Mutating a Minibinder Against a DUF306 Protein

A methionine marks the binding site on this DUF306 domain-containing protein from Photobacterium. It lies on one of two strands that face a 94-residue minibinder. All structures and effects on binding described here come from computation, not experiment.

The target sequence is MLASDAQMKKWFLFAVLLSLLGCDQPPKAGFTAKDLQQDWVLTKIDGRDLSQAESRSPIGLSLDSQFKATGFSGCNQFMGLAELKNGNQFRITAFVSTKMACIQNEIATIESVVVSSLQQWNTTALESNTLTLTTEQHVLTFVPEELHMPPAG

The starting binder is ENPFEVYNKYKDFIYSELEKQFGIKEEQVDSVKVGRDEDGNYPFEFLKNGKEIAGAIIAKSEKRAKELKKELSKVADVKIVEFDGLYHLIIKPR

Structure prediction before any mutation:
Amino acid sequence: MLASDAQMKKWFLFAVLLSLLGCDQPPKAGFTAKDLQQDWVLTKIDGRDLSQAESRSPIGLSLDSQFKATGFSGCNQFMGLAELKNGNQFRITAFVSTKMACIQNEIATIESVVVSSLQQWNTTALESNTLTLTTEQHVLTFVPEELHMPPAG
Amino acid sequence: ENPFEVYNKYKDFIYSELEKQFGIKEEQVDSVKVGRDEDGNYPFEFLKNGKEIAGAIIAKSEKRAKELKKELSKVADVKIVEFDGLYHLIIKPR
């Protein structure tokens, strides 16, 4: 005759809380680090196609078998060490870049976004040869360089 | 020569001197800007959160290193160290 309803309500609350703990585990990625280890060309920022940009060279990112990163961000070359955490969180550390001035404002803006986003933790998705790196501020979309060739004349 | 290759060749020495001369540890640096100036020197900027916390210049001669030290000492603490036949400026901005 002692407080059994109150204890059942507390146990239901604990059971509900325990079932929510499963939501804290990171989802398993549908790709591996090896799938990322290739040459990537940036095609979009925030859904906007970069085909209209006046960059002299394709903006991109290459990852080798040791996850060393190299690339071009619009005005500058860069290198660093790529890191993939929990199967889907990506960033570049030990970031080193040249310091060429960006004369064109649109390219300077693109470069600022690329350099900033690559150094933050990105949620990584790879679907149908399209690599997406997502931060709170921006979404970068890449395709394999082998698939981003201009038409033969 | 490629400034990335020059940086990679000397970065361990430079970090050792940054710690020795100024107490600046490699772990404090989150990015580096590298370059080659028109005089053939290799200036490096060591950043934390977008702010330069240290610098280095690999100068092509002792004379050039001394000239650079004179100018930079207006705004920074600068030490010249000889290593591998080159004159390295190790720099802490004030």

The binder's first helix rests against target residues Q77 to M79 and V96 to T98, while its first strand forms backbone hydrogen bonds with target F95, S97 and K99. Each variant is compared with the parent sequence, the best design up to that point. Mutations always refer to the binder.

K33L changes a first-strand lysine that lies against target K99. Taken on its own, it appears to favor predicted binding. Leucine keeps the contact, and the gain plausibly comes from removing a positive charge beside another. K33L joins the parent sequence.

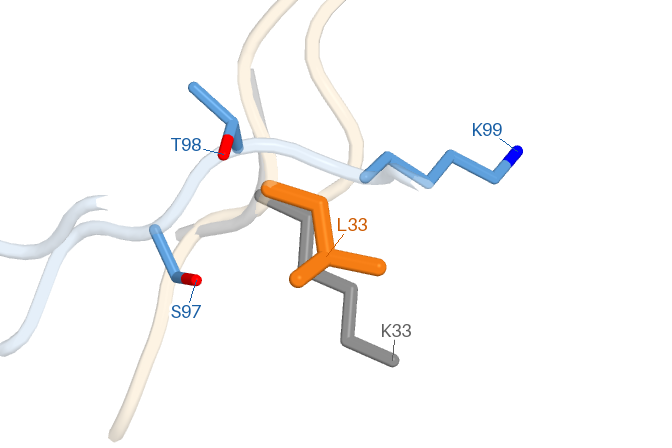
K33L near target S97, T98 and K99, with the old side chain gray, the new one orange and target residues blue. In every panel, a dashed line is a polar contact in that particular model; the text follows the consensus of the predictions, so the two can differ.

N8M replaces a first-helix asparagine that only grazes target M79. In its presence, computed binding appears unaffected. The methionine settles against M79, but this added nonpolar contact seems insufficient to matter, and N8 stays.

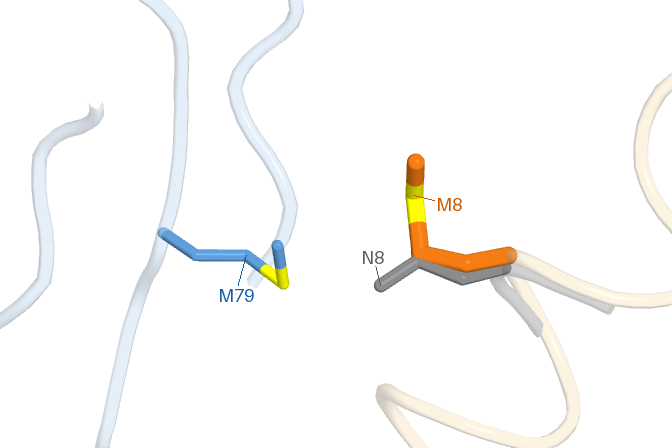
N8M beside target M79.

F4P alters the helix residue that touches target Q77, F78, M79, V96, S97 and T98. If tested, it should come out far behind the parent sequence. Proline reaches only M79 and T98, probably because its small ring cannot span both strands. F4 is retained.

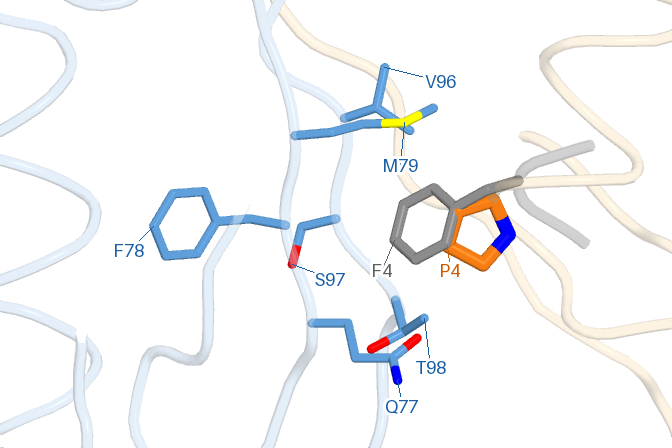
F4P with target Q77 to M79 and V96 to T98.

L33V/V34I changes two strand residues: L33 touches target K99, while V34 touches V96 and T98 and hydrogen-bonds to the S97 backbone. Per the model, the pair probably leaves recognition of the target intact. Those contacts all persist, as might be expected of exchanges among similar aliphatic residues. Neither mutation is kept.

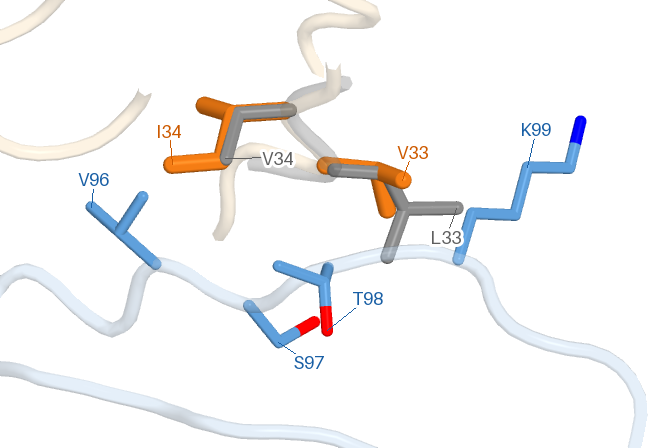
L33V/V34I with target V96 to K99.

F4Y adds a hydroxyl to the ring that bridges the two target strands. With it in place, predicted binding is much weaker than for the parent sequence. The variant has no reliable bound arrangement, suggesting that the site accommodates the extra polar group poorly. It is discarded.

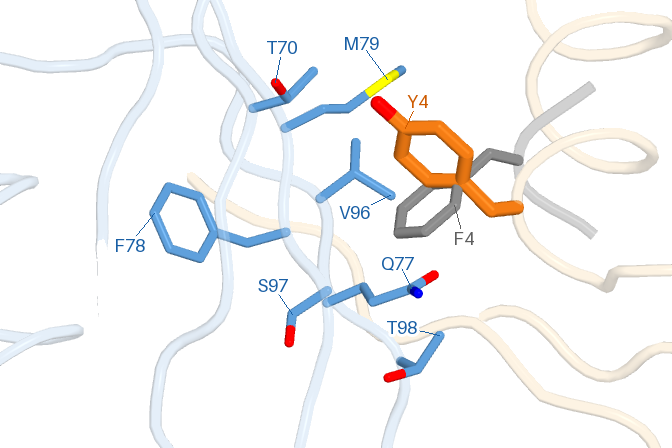
F4Y with target T70, Q77 to M79 and V96 to T98.

F4D/V32L replaces that same ring along with V32, which touches target V96 and hydrogen-bonds to the F95 and S97 backbone. Taken together, these mutations appear to strongly disfavor predicted binding. No dependable placement emerges, and both are dropped. A short, charged aspartate is a likely poor substitute for phenylalanine, although the effect of V32L cannot be separated out.

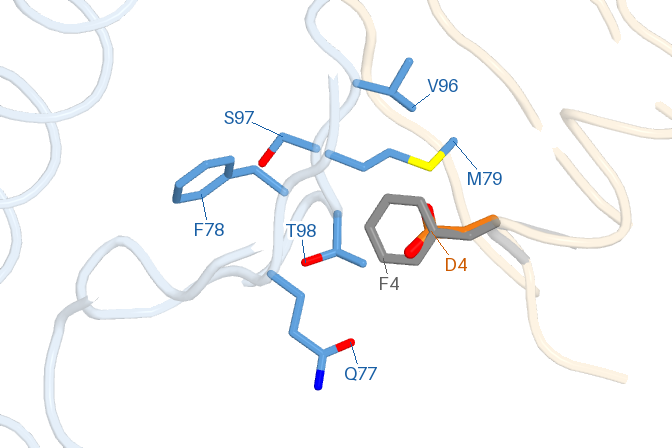
F4D, with the variant laid onto the earlier design's pose, near target Q77 to M79 and V96 to T98.

P3L changes a proline near the start of the first helix that makes no lasting target contact. In its presence, modelled binding appears enhanced. Leucine just brushes target T98, which hardly explains the gain, though it may also let the helix sit more favorably. P3L enters the parent sequence.

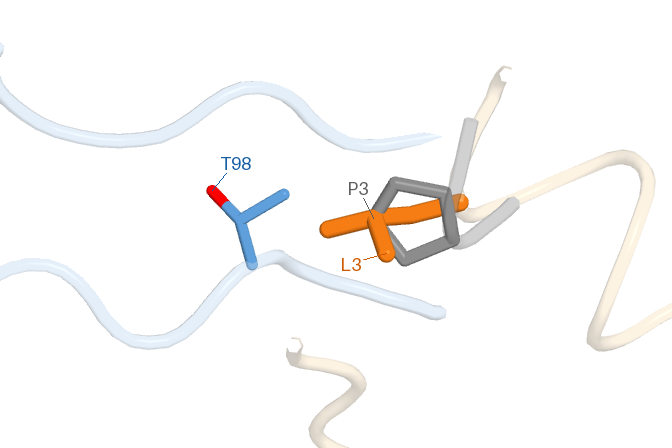
P3L beside target T98.

N8Y/V34L combines a change at the asparagine grazing target M79 with one at the valine touching V96 and T98. If tested, this variant should come out ahead of the parent sequence. Y8 lies against M79, while binder Y7 loses a contact it had with that residue. L34 gives up T98, keeps V96, and forms backbone hydrogen bonds with both S97 and K99. Aromatic packing on methionine and fuller strand pairing could each contribute, so neither mutation can take sole credit. Both are carried forward.

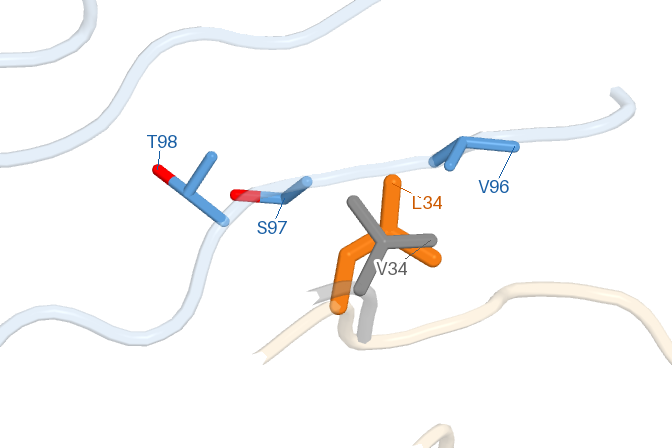
V34L with target V96, S97 and T98.

H88L affects a histidine on the binder's fifth strand, with no persistent target contact. Per the model, it probably leaves recognition unchanged. Leucine also stays out of the interface, which likely explains the indifference, and H88 remains.

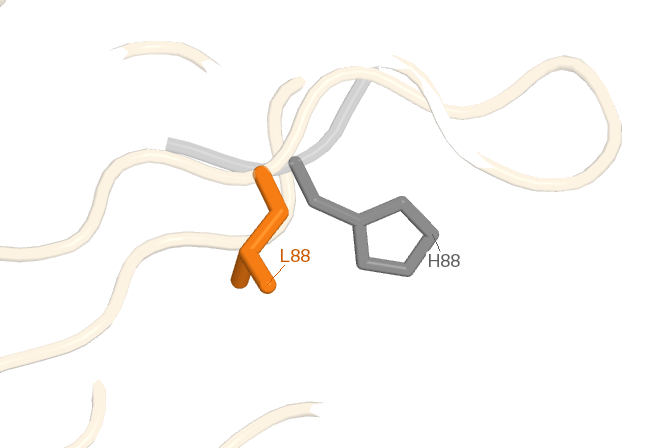
H88L, with no target residue close enough to be drawn.

F4Y is now made in the updated parent sequence, where F4 still spans both target strands. With tyrosine in place, predicted binding is again much weaker. This time the variant adopts a defined position, hydrogen-bonding to the backbone of target Q77 and F78 but losing its packing on F78 and S97. The new bonds apparently cannot repay the poorer fit and the cost of taking a hydroxyl out of water. F4 stays.

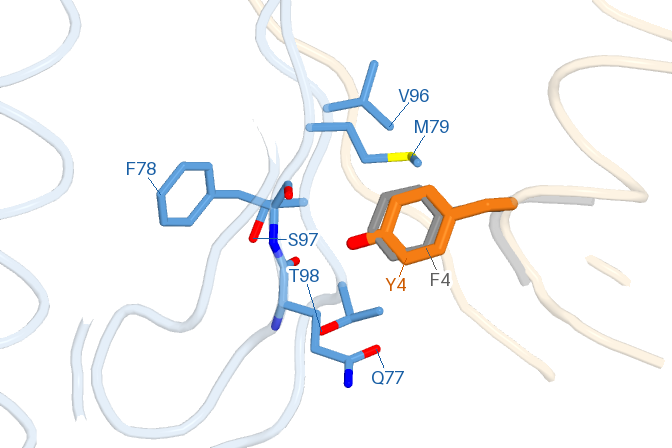
F4Y with target Q77 to M79 and V96 to T98.

E45R reverses the charge of a second-strand glutamate that lies against target K99 and forms a salt bridge with it. Taken on its own, it appears to disfavor computed binding. Arginine holds no stable contact with the target, consistent with an attraction to K99 being lost and a like charge introduced. E45 is retained.

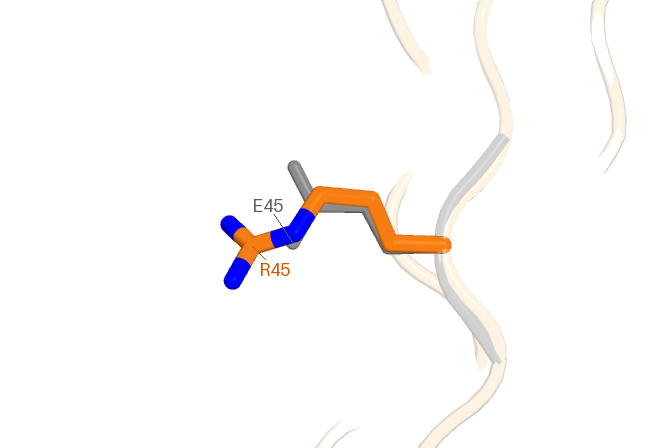
E45R, with the old binder laid onto the new pose and no target residue close enough to be drawn.

S31F enlarges a first-strand serine that rests against target F95. In its presence, predicted binding appears greatly diminished. No trustworthy bound structure results, so the cause is uncertain, but a bulky ring may crowd the spot where the strands pair. The mutation is set aside.

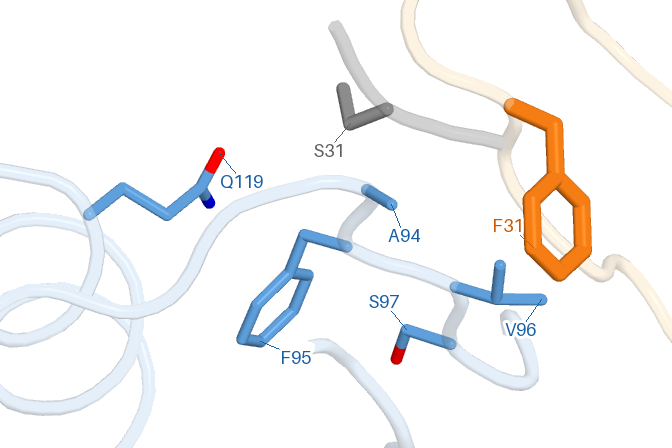
S31F, with the variant laid onto the earlier design's pose, near target A94 to S97 and Q119.

D30S changes a strand residue whose backbone hydrogen-bonds to that of target F95. If tested, it should come out level with the parent sequence. The bond gives way to glancing contacts with target A94, F95 and Q119, suggesting some tolerance at this end of the strand. D30 stays.

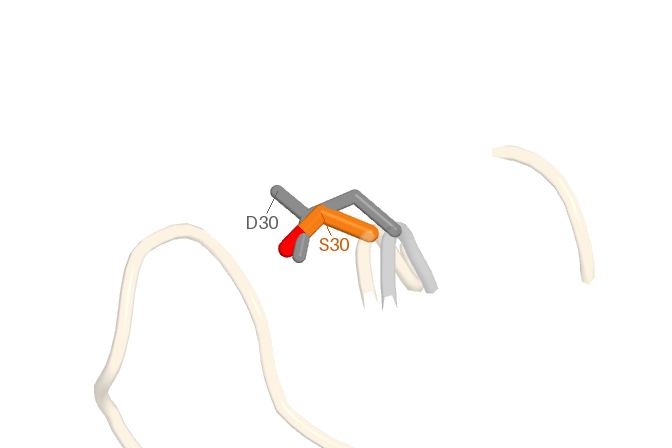
D30S, with no target residue close enough to be drawn.

Y8W enlarges the helix ring lying against target M79. Per the model, it probably impairs recognition of the target. Tryptophan only skims M79, perhaps because its double ring cannot settle into the same space. It is not adopted.

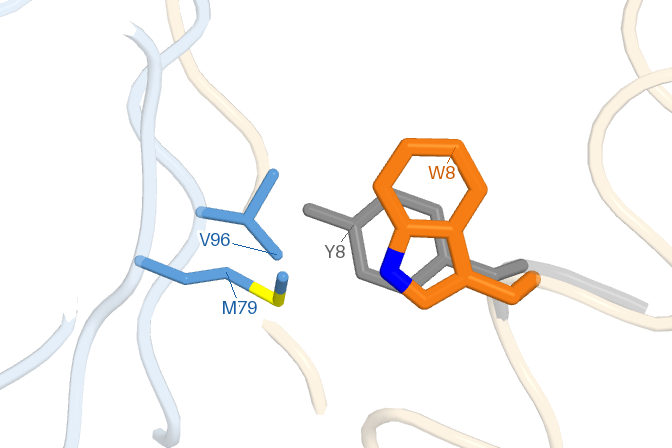
Y8W with target M79 and V96.

L34Y/G35Y replaces the leucine that touches target V96 and pairs with S97 and K99, along with a loop glycine that has no regular target contact. With both tyrosines in place, predicted binding is much weaker than for the parent sequence. Y35 reaches K99, but Y34 keeps only the backbone bond to S97. Either the added bulk or the loss of glycine's flexibility could disturb the pairing, and both mutations are dropped.

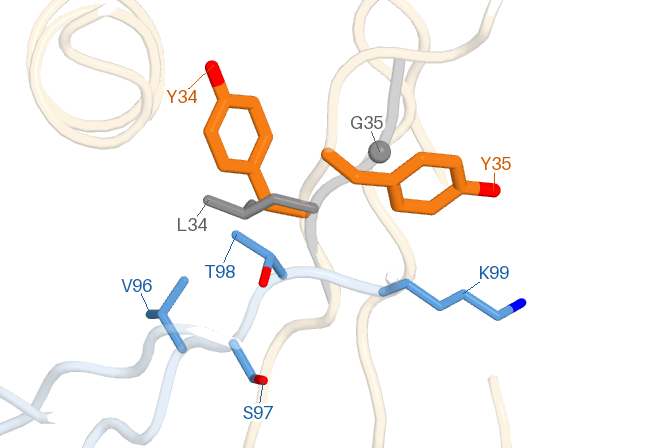
L34Y/G35Y with target V96 to K99.

Y8F removes the hydroxyl from the tyrosine on target M79. Taken on its own, it appears to be binding-neutral in the prediction. Phenylalanine keeps the M79 contact, implying that the hydroxyl contributes little. Y8 remains.

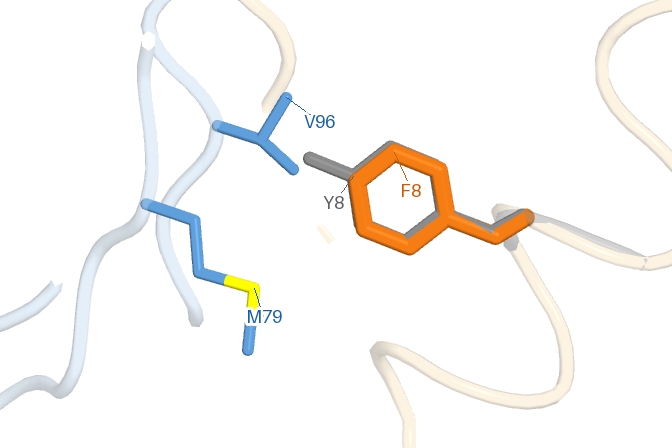
Y8F with target M79 and V96.

The best design overall carries P3L/N8Y/K33L/V34L. It is predicted to bind far better than the starting binder, and its interface is modelled with confidence.

Its sequence is ENLFEVYYKYKDFIYSELEKQFGIKEEQVDSVLLGRDEDGNYPFEFLKNGKEIAGAIIAKSEKRAKELKKELSKVADVKIVEFDGLYHLIIKPR

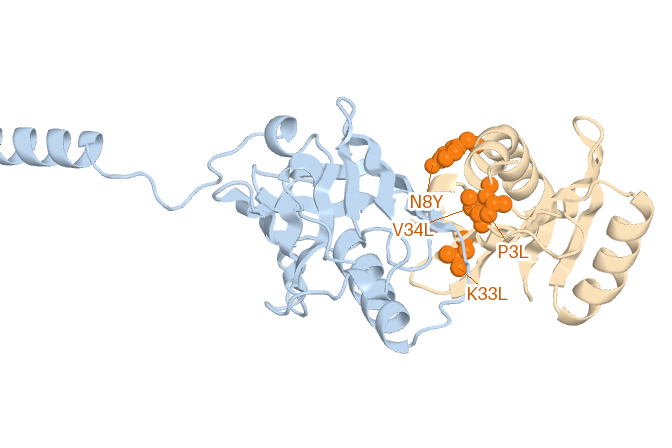
The final complex, with the target pale blue, the binder pale orange and the side chains that differ from the start as orange spheres.

The predictions favor a binder that pairs a strand with target F95 to K99 and lays a helix across both target strands. On that helix, position 4 calls for phenylalanine, since proline and tyrosine each incur large losses, as does a variant containing aspartate. Position 8 suits a single aromatic ring against target M79, with tryptophan disfavored. Leucine is preferred to proline at position 3, beside target T98, and binder Y7 covers target V96.

Along the binder's strand, the predictions favor a small residue at position 31 and aliphatic side chains at positions 32 to 34, with the backbone hydrogen bonds preserved. Phenylalanine at 31 and paired tyrosines at 34 and 35 are best avoided. Near target K99, they favor a nonpolar residue at 33 and glutamate at 45, with no positive charge at either position.